The target was a DUF5615 domain-containing protein from Methanobrevibacter, possibly a single domain of it: MVVFNMEFICPVLGEGDERDFIAIGHAENFKIAVFTDLDMYHEGCKYLGVSGYEPIKVSDKLFKDLAKKDDEFTGIIVNIHNEKKIINKEELERL

The starting binder was an antibody Fv, numbered here sequentially along each chain: VH: EVQLLESGGGVVQPGGSLRLSCAASGFTISDSSMNWVRQAPGRGLEWVSAISGKRGKTYYADSVKGRFTISRDNSKNTLYLQMNSLRAEDTAVYYCAKLGAIDDDGNQLRYHDYWGQGTLVTVSS VL: DIVMTQSPLSLPVTPGEPASISCRSSQSSIGGYHFINYDWYLQKPGQSPQLLIYLISNRYSGVPDRFSGSGSGTDFTLKISRVEAEDVGVYYCMQNARYPFTFGQGTRLEIK

Co-folded model of the target and the binder:
Amino acid sequence: MVVFNMEFICPVLGEGDERDFIAIGHAENFKIAVFTDLDMYHEGCKYLGVSGYEPIKVSDKLFKDLAKKDDEFTGIIVNIHNEKKIINKEELERL
Amino acid sequence: EVQLLESGGGVVQPGGSLRLSCAASGFTISDSSMNWVRQAPGRGLEWVSAISGKRGKTYYADSVKGRFTISRDNSKNTLYLQMNSLRAEDTAVYYCAKLGAIDDDGNQLRYHDYWGQGTLVTVSS
Amino acid sequence: DIVMTQSPLSLPVTPGEPASISCRSSQSSIGGYHFINYDWYLQKPGQSPQLLIYLISNRYSGVPDRFSGSGSGTDFTLKISRVEAEDVGVYYCMQNARYPFTFGQGTRLEIK
């Protein structure tokens, strides 16, 4: 199967090696909030009530790697403020 | 219609045991984490224990570890709390509840507000 | 353990006036992630708790739009734009990101 790489805009807080993604759920079963573009990012951060975050572009490869290494990470949620599309761990691995 | 119905409360002496039950209808308890939350008379809410959805992992507040055991019977759609070595400070109304909004199966983000009516446990000599 | 600290603990309000309740979490990050799992509950006299606001700012189904939530980092606020008699009870903030889940101390809202 040919899989195209996807890119997301992710809110990140912190600097250097101590950057935090926004997570939803609990420490044993959490998803990372991501957005499809910068407009969605700004709308999404307003919806979540968060400020001081930096938008960064990441590929689905980062989440594929995280899915292999972290049993508690269960996927990503795309555009939580409207679409709320979940890409779960199994779907990430197939990308 | 969702219902959670607790039972098994009562009066017991220090050192005694009780088993609480929470019968669920209108949803499947194994699809999400289920919790026990207690409230001592005139006091605030205190989370006691949880059992995760399909994985069935158990978690406890430090105040009850080693004395309380959470479990469930999925065929009866019923949650349990076995309480041993009871102490006066365990006196409270015990609620079963679905807390939080994350579905344990990892495929849906859902928000439910399910609480039972509570069952009173009194530990006194 | 994550400590949730509420203020005020007692809140007498005249009907029709606004009310505001603050909650602070003892942590801003958990395991390299910023969790946003902060909820507000109301316990009316003689009743079980009921969910008002989930994930900081989202009203649960059936909750009147006079209730709103906001927050950033470790600081969260529940606002009631115009208090009604049916709003009497104890309000709790809660984190459900990491076990053990923890509640604030509660804020007793009363009509004066």

The site ran along a target strand from Asp20 to Ile24 and into a loop from Gly25 to Glu28, with Phe30, Ile32 and a helix bearing Tyr47 nearby. Light-chain CDR-L1 lay along the strand, CDR-L3 met the loop, and CDR-L2 reached the helix. Every structure and binding effect you will meet was computed, and none was tested experimentally.

We began with heavy-chain L109I and light-chain Y33Q, and the predicted hold on the target was looser. Leu109, in CDR-H3, had only grazed target Ile77, Ile80 and Ile86, while Tyr33, in CDR-L1, had rested against target Phe21, Ala23, Phe30 and Ile32. The candidate could not be placed reliably. Polar glutamine plausibly suited that greasy patch poorly, though either replacement could have been responsible.

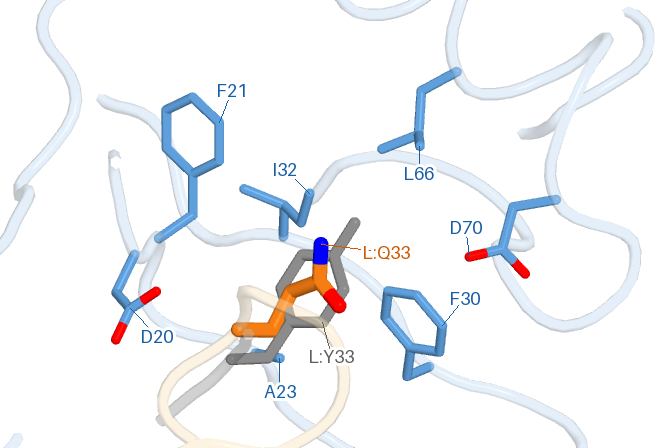
Light-chain Y33Q near target Phe21, Phe30 and Ile32, with the old side chain gray, the new one orange and target residues blue. Throughout, dashed lines are the polar contacts of just the one model drawn; a bond that most other predictions lack is treated as absent in the text.

Predicted binding after light-chain N37D and Y99F was stronger. Asp37, like the asparagine, lay against target Ile24 and Gly25 and hydrogen-bonded to the Gly25 backbone. Phe99, in CDR-L3, shed a hydroxyl but stayed against target His26. These unchanged contacts did not explain the gain. Both replacements entered the parent sequence, our best design so far.

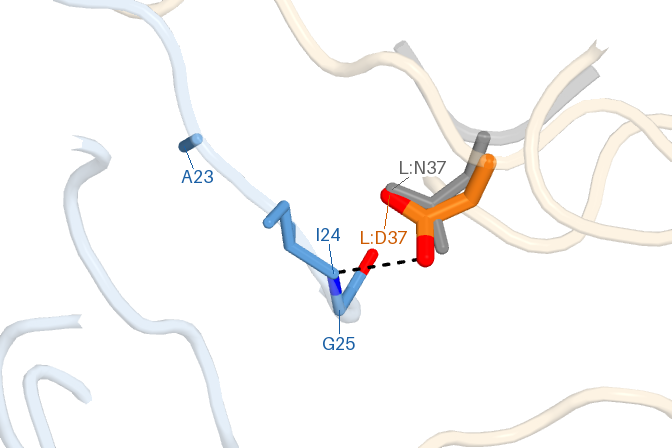
Light-chain N37D beside target Ala23, Ile24 and Gly25.

The light-chain S57R variant was predicted to bind about as well as its parent. This CDR-L2 serine had hardly reached target Tyr47, whereas arginine hydrogen-bonded to the backbone of target Lys46 and Tyr47 and leaned on Tyr47 and Leu48. Perhaps the cost of ordering a flexible side chain cancelled those additions. Serine stayed.

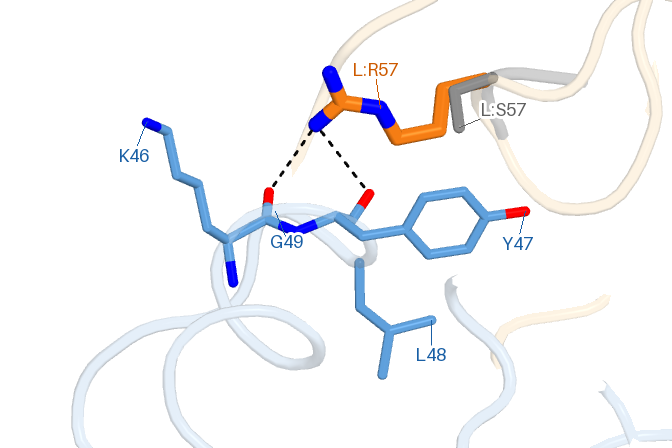
Light-chain S57R with target Lys46, Tyr47 and Leu48.

Next came light-chain F35Y and D37Q, and the modelled hold was looser. Tyr35 kept the phenylalanine's contacts with target Ala23, Gly25, His26 and Phe30, and added Ala27. Gln37 preserved the aspartate's contacts. Between them, however, light-chain Ile36 lost its backbone hydrogen bond to target Ala23, so the larger side chains may have nudged the loop off the strand.

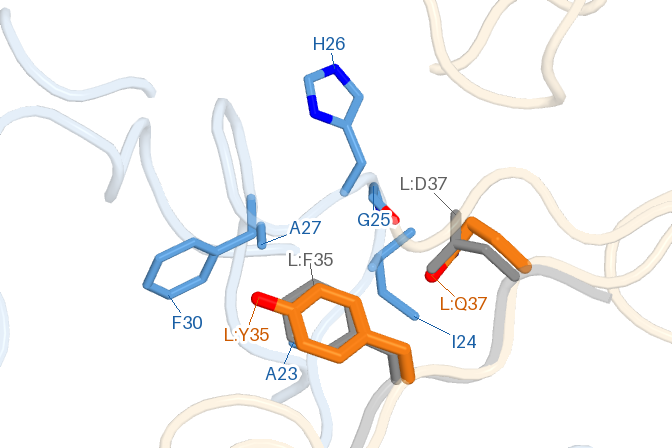
Light-chain F35Y and D37Q along target Ala23 to Ala27.

Binding after heavy-chain Y59K and light-chain F35L was predicted to be far weaker. In CDR-H2, Lys59 traded the tyrosine's hydrogen bond to target Glu28 for a salt bridge and close contact, and light-chain Arg98 came against target Ala27. But Leu35 made no lasting contact, and the Ile36 backbone bond again disappeared. Losing the flat ring was a likely cause, although it was not isolated.

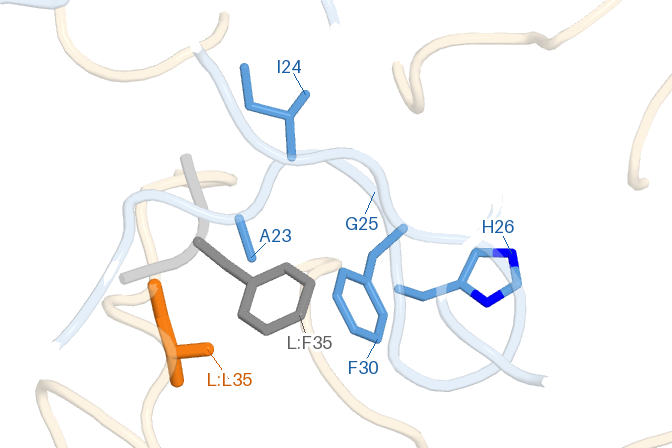
Light-chain F35L near target Ala23, His26 and Phe30.

The variant with light-chain F35G and D37S was expected to bind far worse, and no trustworthy arrangement of the complex emerged. Glycine removed the ring that had covered target Ala23 and Phe30, and serine shortened the side chain that had reached the Gly25 backbone. Together they may have left CDR-L1 loose and poorly anchored.

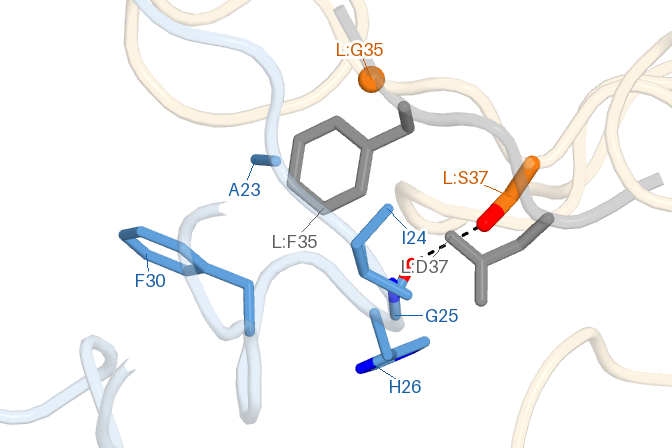
Light-chain F35G and D37S with target Ala23 to His26.

Then came light-chain F35Y alone, and the computed hold was looser. Tyrosine touched the same target residues as phenylalanine, so the hydroxyl by itself carried a penalty. Perhaps it gave up water without finding a hydrogen-bonding partner.

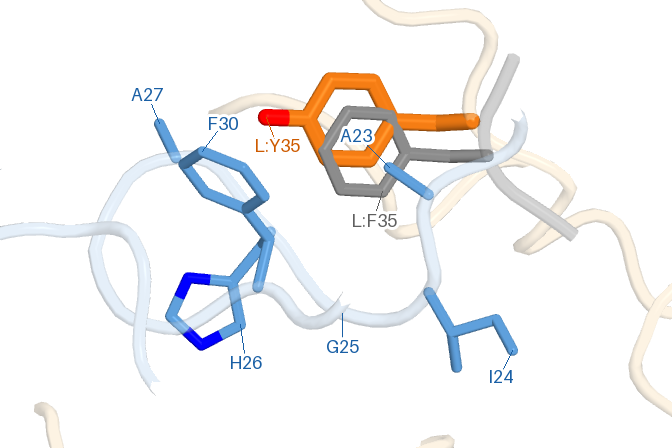
Light-chain F35Y beside target Ala23, His26 and Phe30.

Predicted binding after light-chain G32L was weaker. This CDR-L1 glycine had skimmed target Arg19, Asp20 and Phe21. Leucine gained a backbone hydrogen bond to Phe21, but its side chain found nothing to settle against. A greasy group near charged residues, or the loss of glycine's flexibility, may have outweighed that bond.

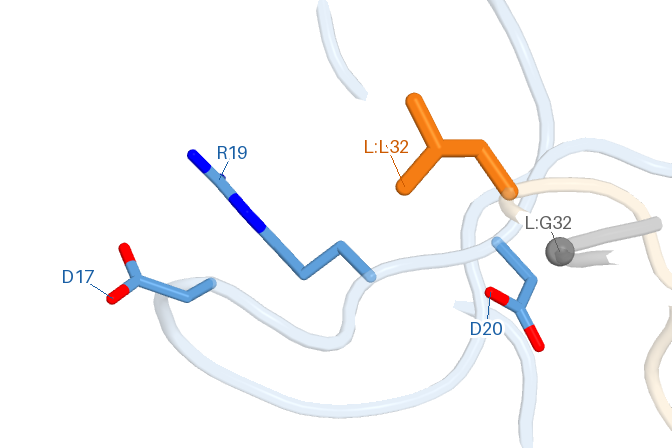
Light-chain G32L near target Asp17, Arg19 and Asp20.

The light-chain Y33F variant was predicted to bind worse. Its ring still lay against target Phe21, Ala23, Phe30 and Ile32, so the contacts gave no reason. Notice the contrast: removing a hydroxyl was unfavorable here, while adding one was unfavorable just two positions along.

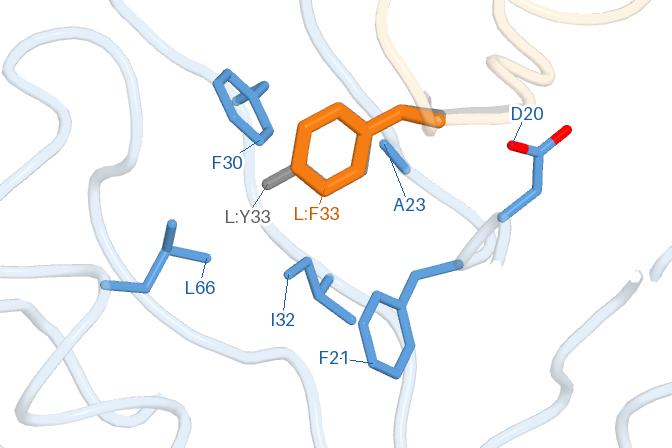
Light-chain Y33F with target Phe21, Ala23, Phe30 and Ile32.

With heavy-chain S52N, the modelled hold was neither tighter nor looser. The CDR-H2 serine had hydrogen-bonded to target Glu28, while asparagine made no persistent contact. That bond apparently contributed little, and the parent sequence stood.

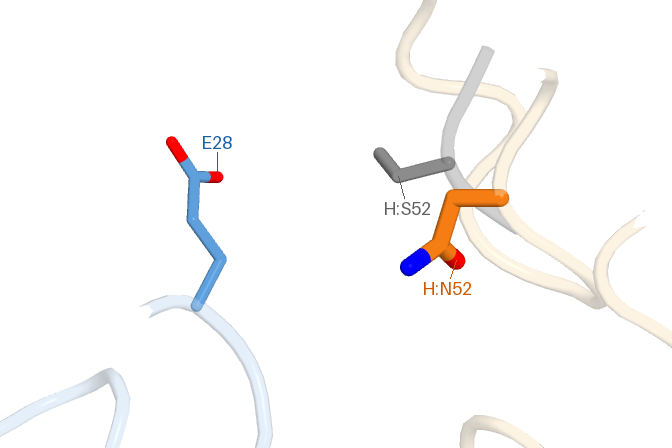
Heavy-chain S52N near target Glu28.

Binding after light-chain D37I and A97H was computed to be far weaker. Ile37 remained against target Ile24 and Gly25, but its nonpolar side chain could not keep the hydrogen bond to Gly25. His97, in CDR-L3, retained alanine's backbone bond to target Ala27. Either the missing bond or histidine's bulk could have mattered.

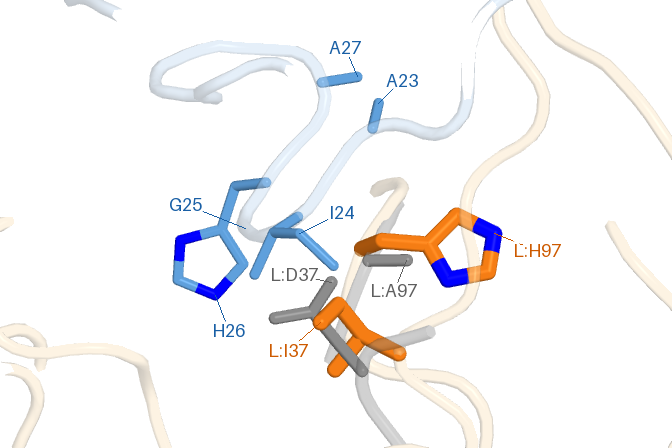
Light-chain D37I and A97H along target Ala23 to Ala27.

The light-chain A97V variant was predicted to bind better. Valine kept the backbone hydrogen bond to target Ala27 and added no new contact. Its compact, branched side chain may have steadied the loop, though that is an inference. Val97 joined the parent sequence.

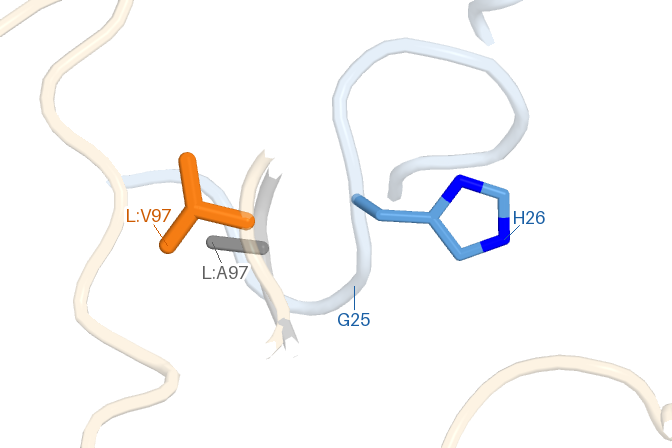
Light-chain A97V beside target Gly25 and His26.

We then came to light-chain Y33F and N58Y, where the expected hold was looser. Phe33 kept its patch and added target Leu66. In CDR-L2, Tyr58 gave up asparagine's hydrogen bond to target Tyr47, lay against Tyr47 and Leu48, and bonded to the target Ile80 backbone. Light-chain Gly32 gained a backbone bond to target Phe21, while heavy-chain Leu109 left target Ile77. Because Y33F had already been unfavorable alone, the effect of N58Y remained unclear.

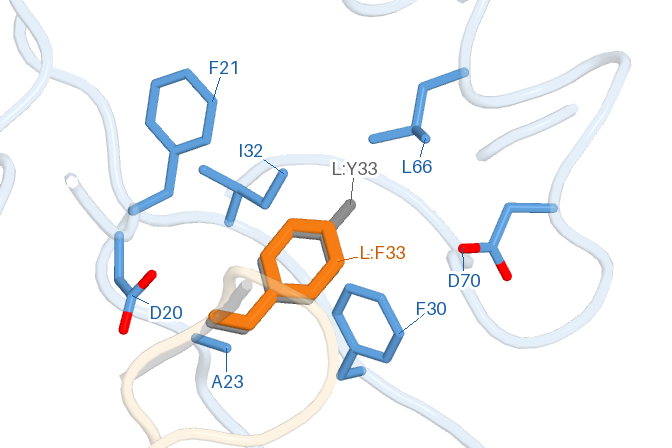
Light-chain Y33F with target Phe21, Phe30, Ile32 and Leu66.

Predicted binding after light-chain S57K and F101L was far weaker. In this parent, Ser57 had hydrogen-bonded to the backbone of target Tyr47 and Leu48; lysine kept only the Tyr47 bond and leaned on that residue. Light-chain Gly32 again bonded to target Phe21. In CDR-L3, Leu101 scarcely reached target His26, which the phenylalanine had pressed against, and light-chain Phe35 lost His26 too. Since arginine had been tolerated at position 57, I would suspect the lost aromatic contacts.

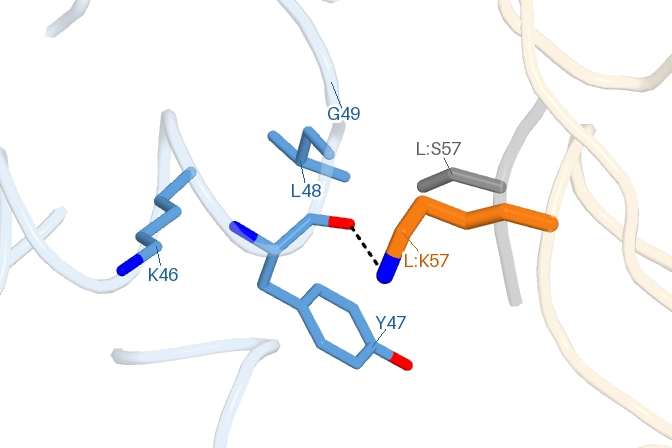
Light-chain S57K with target Lys46, Tyr47 and Leu48.

The variant with light-chain H34Y and N96R was predicted to bind better. Tyr34, in CDR-L1, kept histidine's contact with target Leu13 and its backbone bonds to target Phe21 and Ala23. Arg96, in CDR-L3, merely brushed target Gly25 and His26, as asparagine had. Elsewhere, light-chain Gly32 bonded to the Phe21 backbone and heavy-chain Leu109 met target Lys84. The binder may have seated better overall, but neither replacement could be credited alone. Both were carried forward.

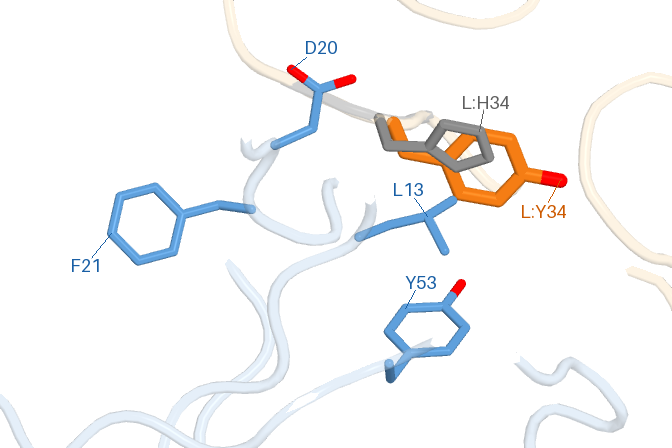
Light-chain H34Y near target Leu13, Phe21 and Tyr53.

With heavy-chain D104H and light-chain Y33F, the computed hold was far looser. Neither aspartate nor histidine at this CDR-H3 position held a steady contact, and Phe33 covered the same patch as tyrosine. Y33F probably contributed, as before, but the contacts did not explain the size of the drop.

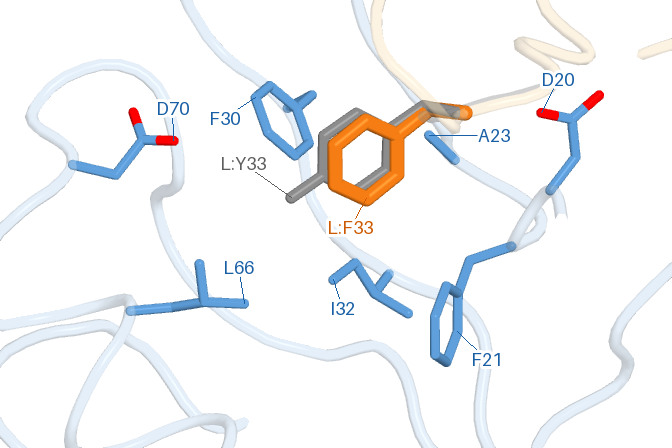
Light-chain Y33F among target Phe21, Ala23, Phe30 and Ile32.

The best design therefore carried light-chain H34Y, N37D, N96R, A97V and Y99F. It had a confidently modelled interface and was predicted to bind far better than the start: VH: EVQLLESGGGVVQPGGSLRLSCAASGFTISDSSMNWVRQAPGRGLEWVSAISGKRGKTYYADSVKGRFTISRDNSKNTLYLQMNSLRAEDTAVYYCAKLGAIDDDGNQLRYHDYWGQGTLVTVSS VL: DIVMTQSPLSLPVTPGEPASISCRSSQSSIGGYYFIDYDWYLQKPGQSPQLLIYLISNRYSGVPDRFSGSGSGTDFTLKISRVEAEDVGVYYCMQRVRFPFTFGQGTRLEIK

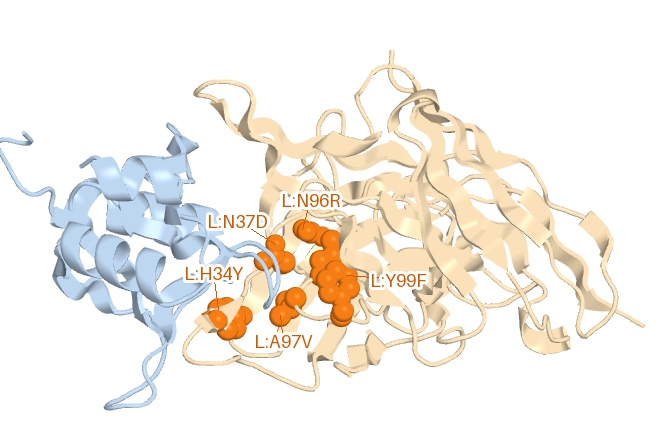
The final complex, with the target pale blue, the binder pale orange and side chains differing from the start as orange spheres.

So what did this target want? The predictions favored a light-chain CDR-L1 paired with the target strand, through backbone bonds from Gly32, Tyr34 and Ile36 to target Phe21 and Ala23. They favored tyrosine at light-chain 33 and phenylalanine at 35 over the hydrophobic patch around target Phe30, with a short hydrogen-bonding side chain at 37 by target Gly25. In CDR-L3, they favored valine at 97 and aromatic rings at 99 and 101 against target His26. Light-chain Asn58 on target Tyr47 and heavy-chain Tyr59 on target Glu28 completed the rim.

They argued against swapping the rings at light-chain 33 and 35, even for each other, and against leucine at 32. Less certainly, they discouraged isoleucine at 37 and leucine at 101. Extra contacts at the rim, as with Arg57, brought no predicted advantage by themselves.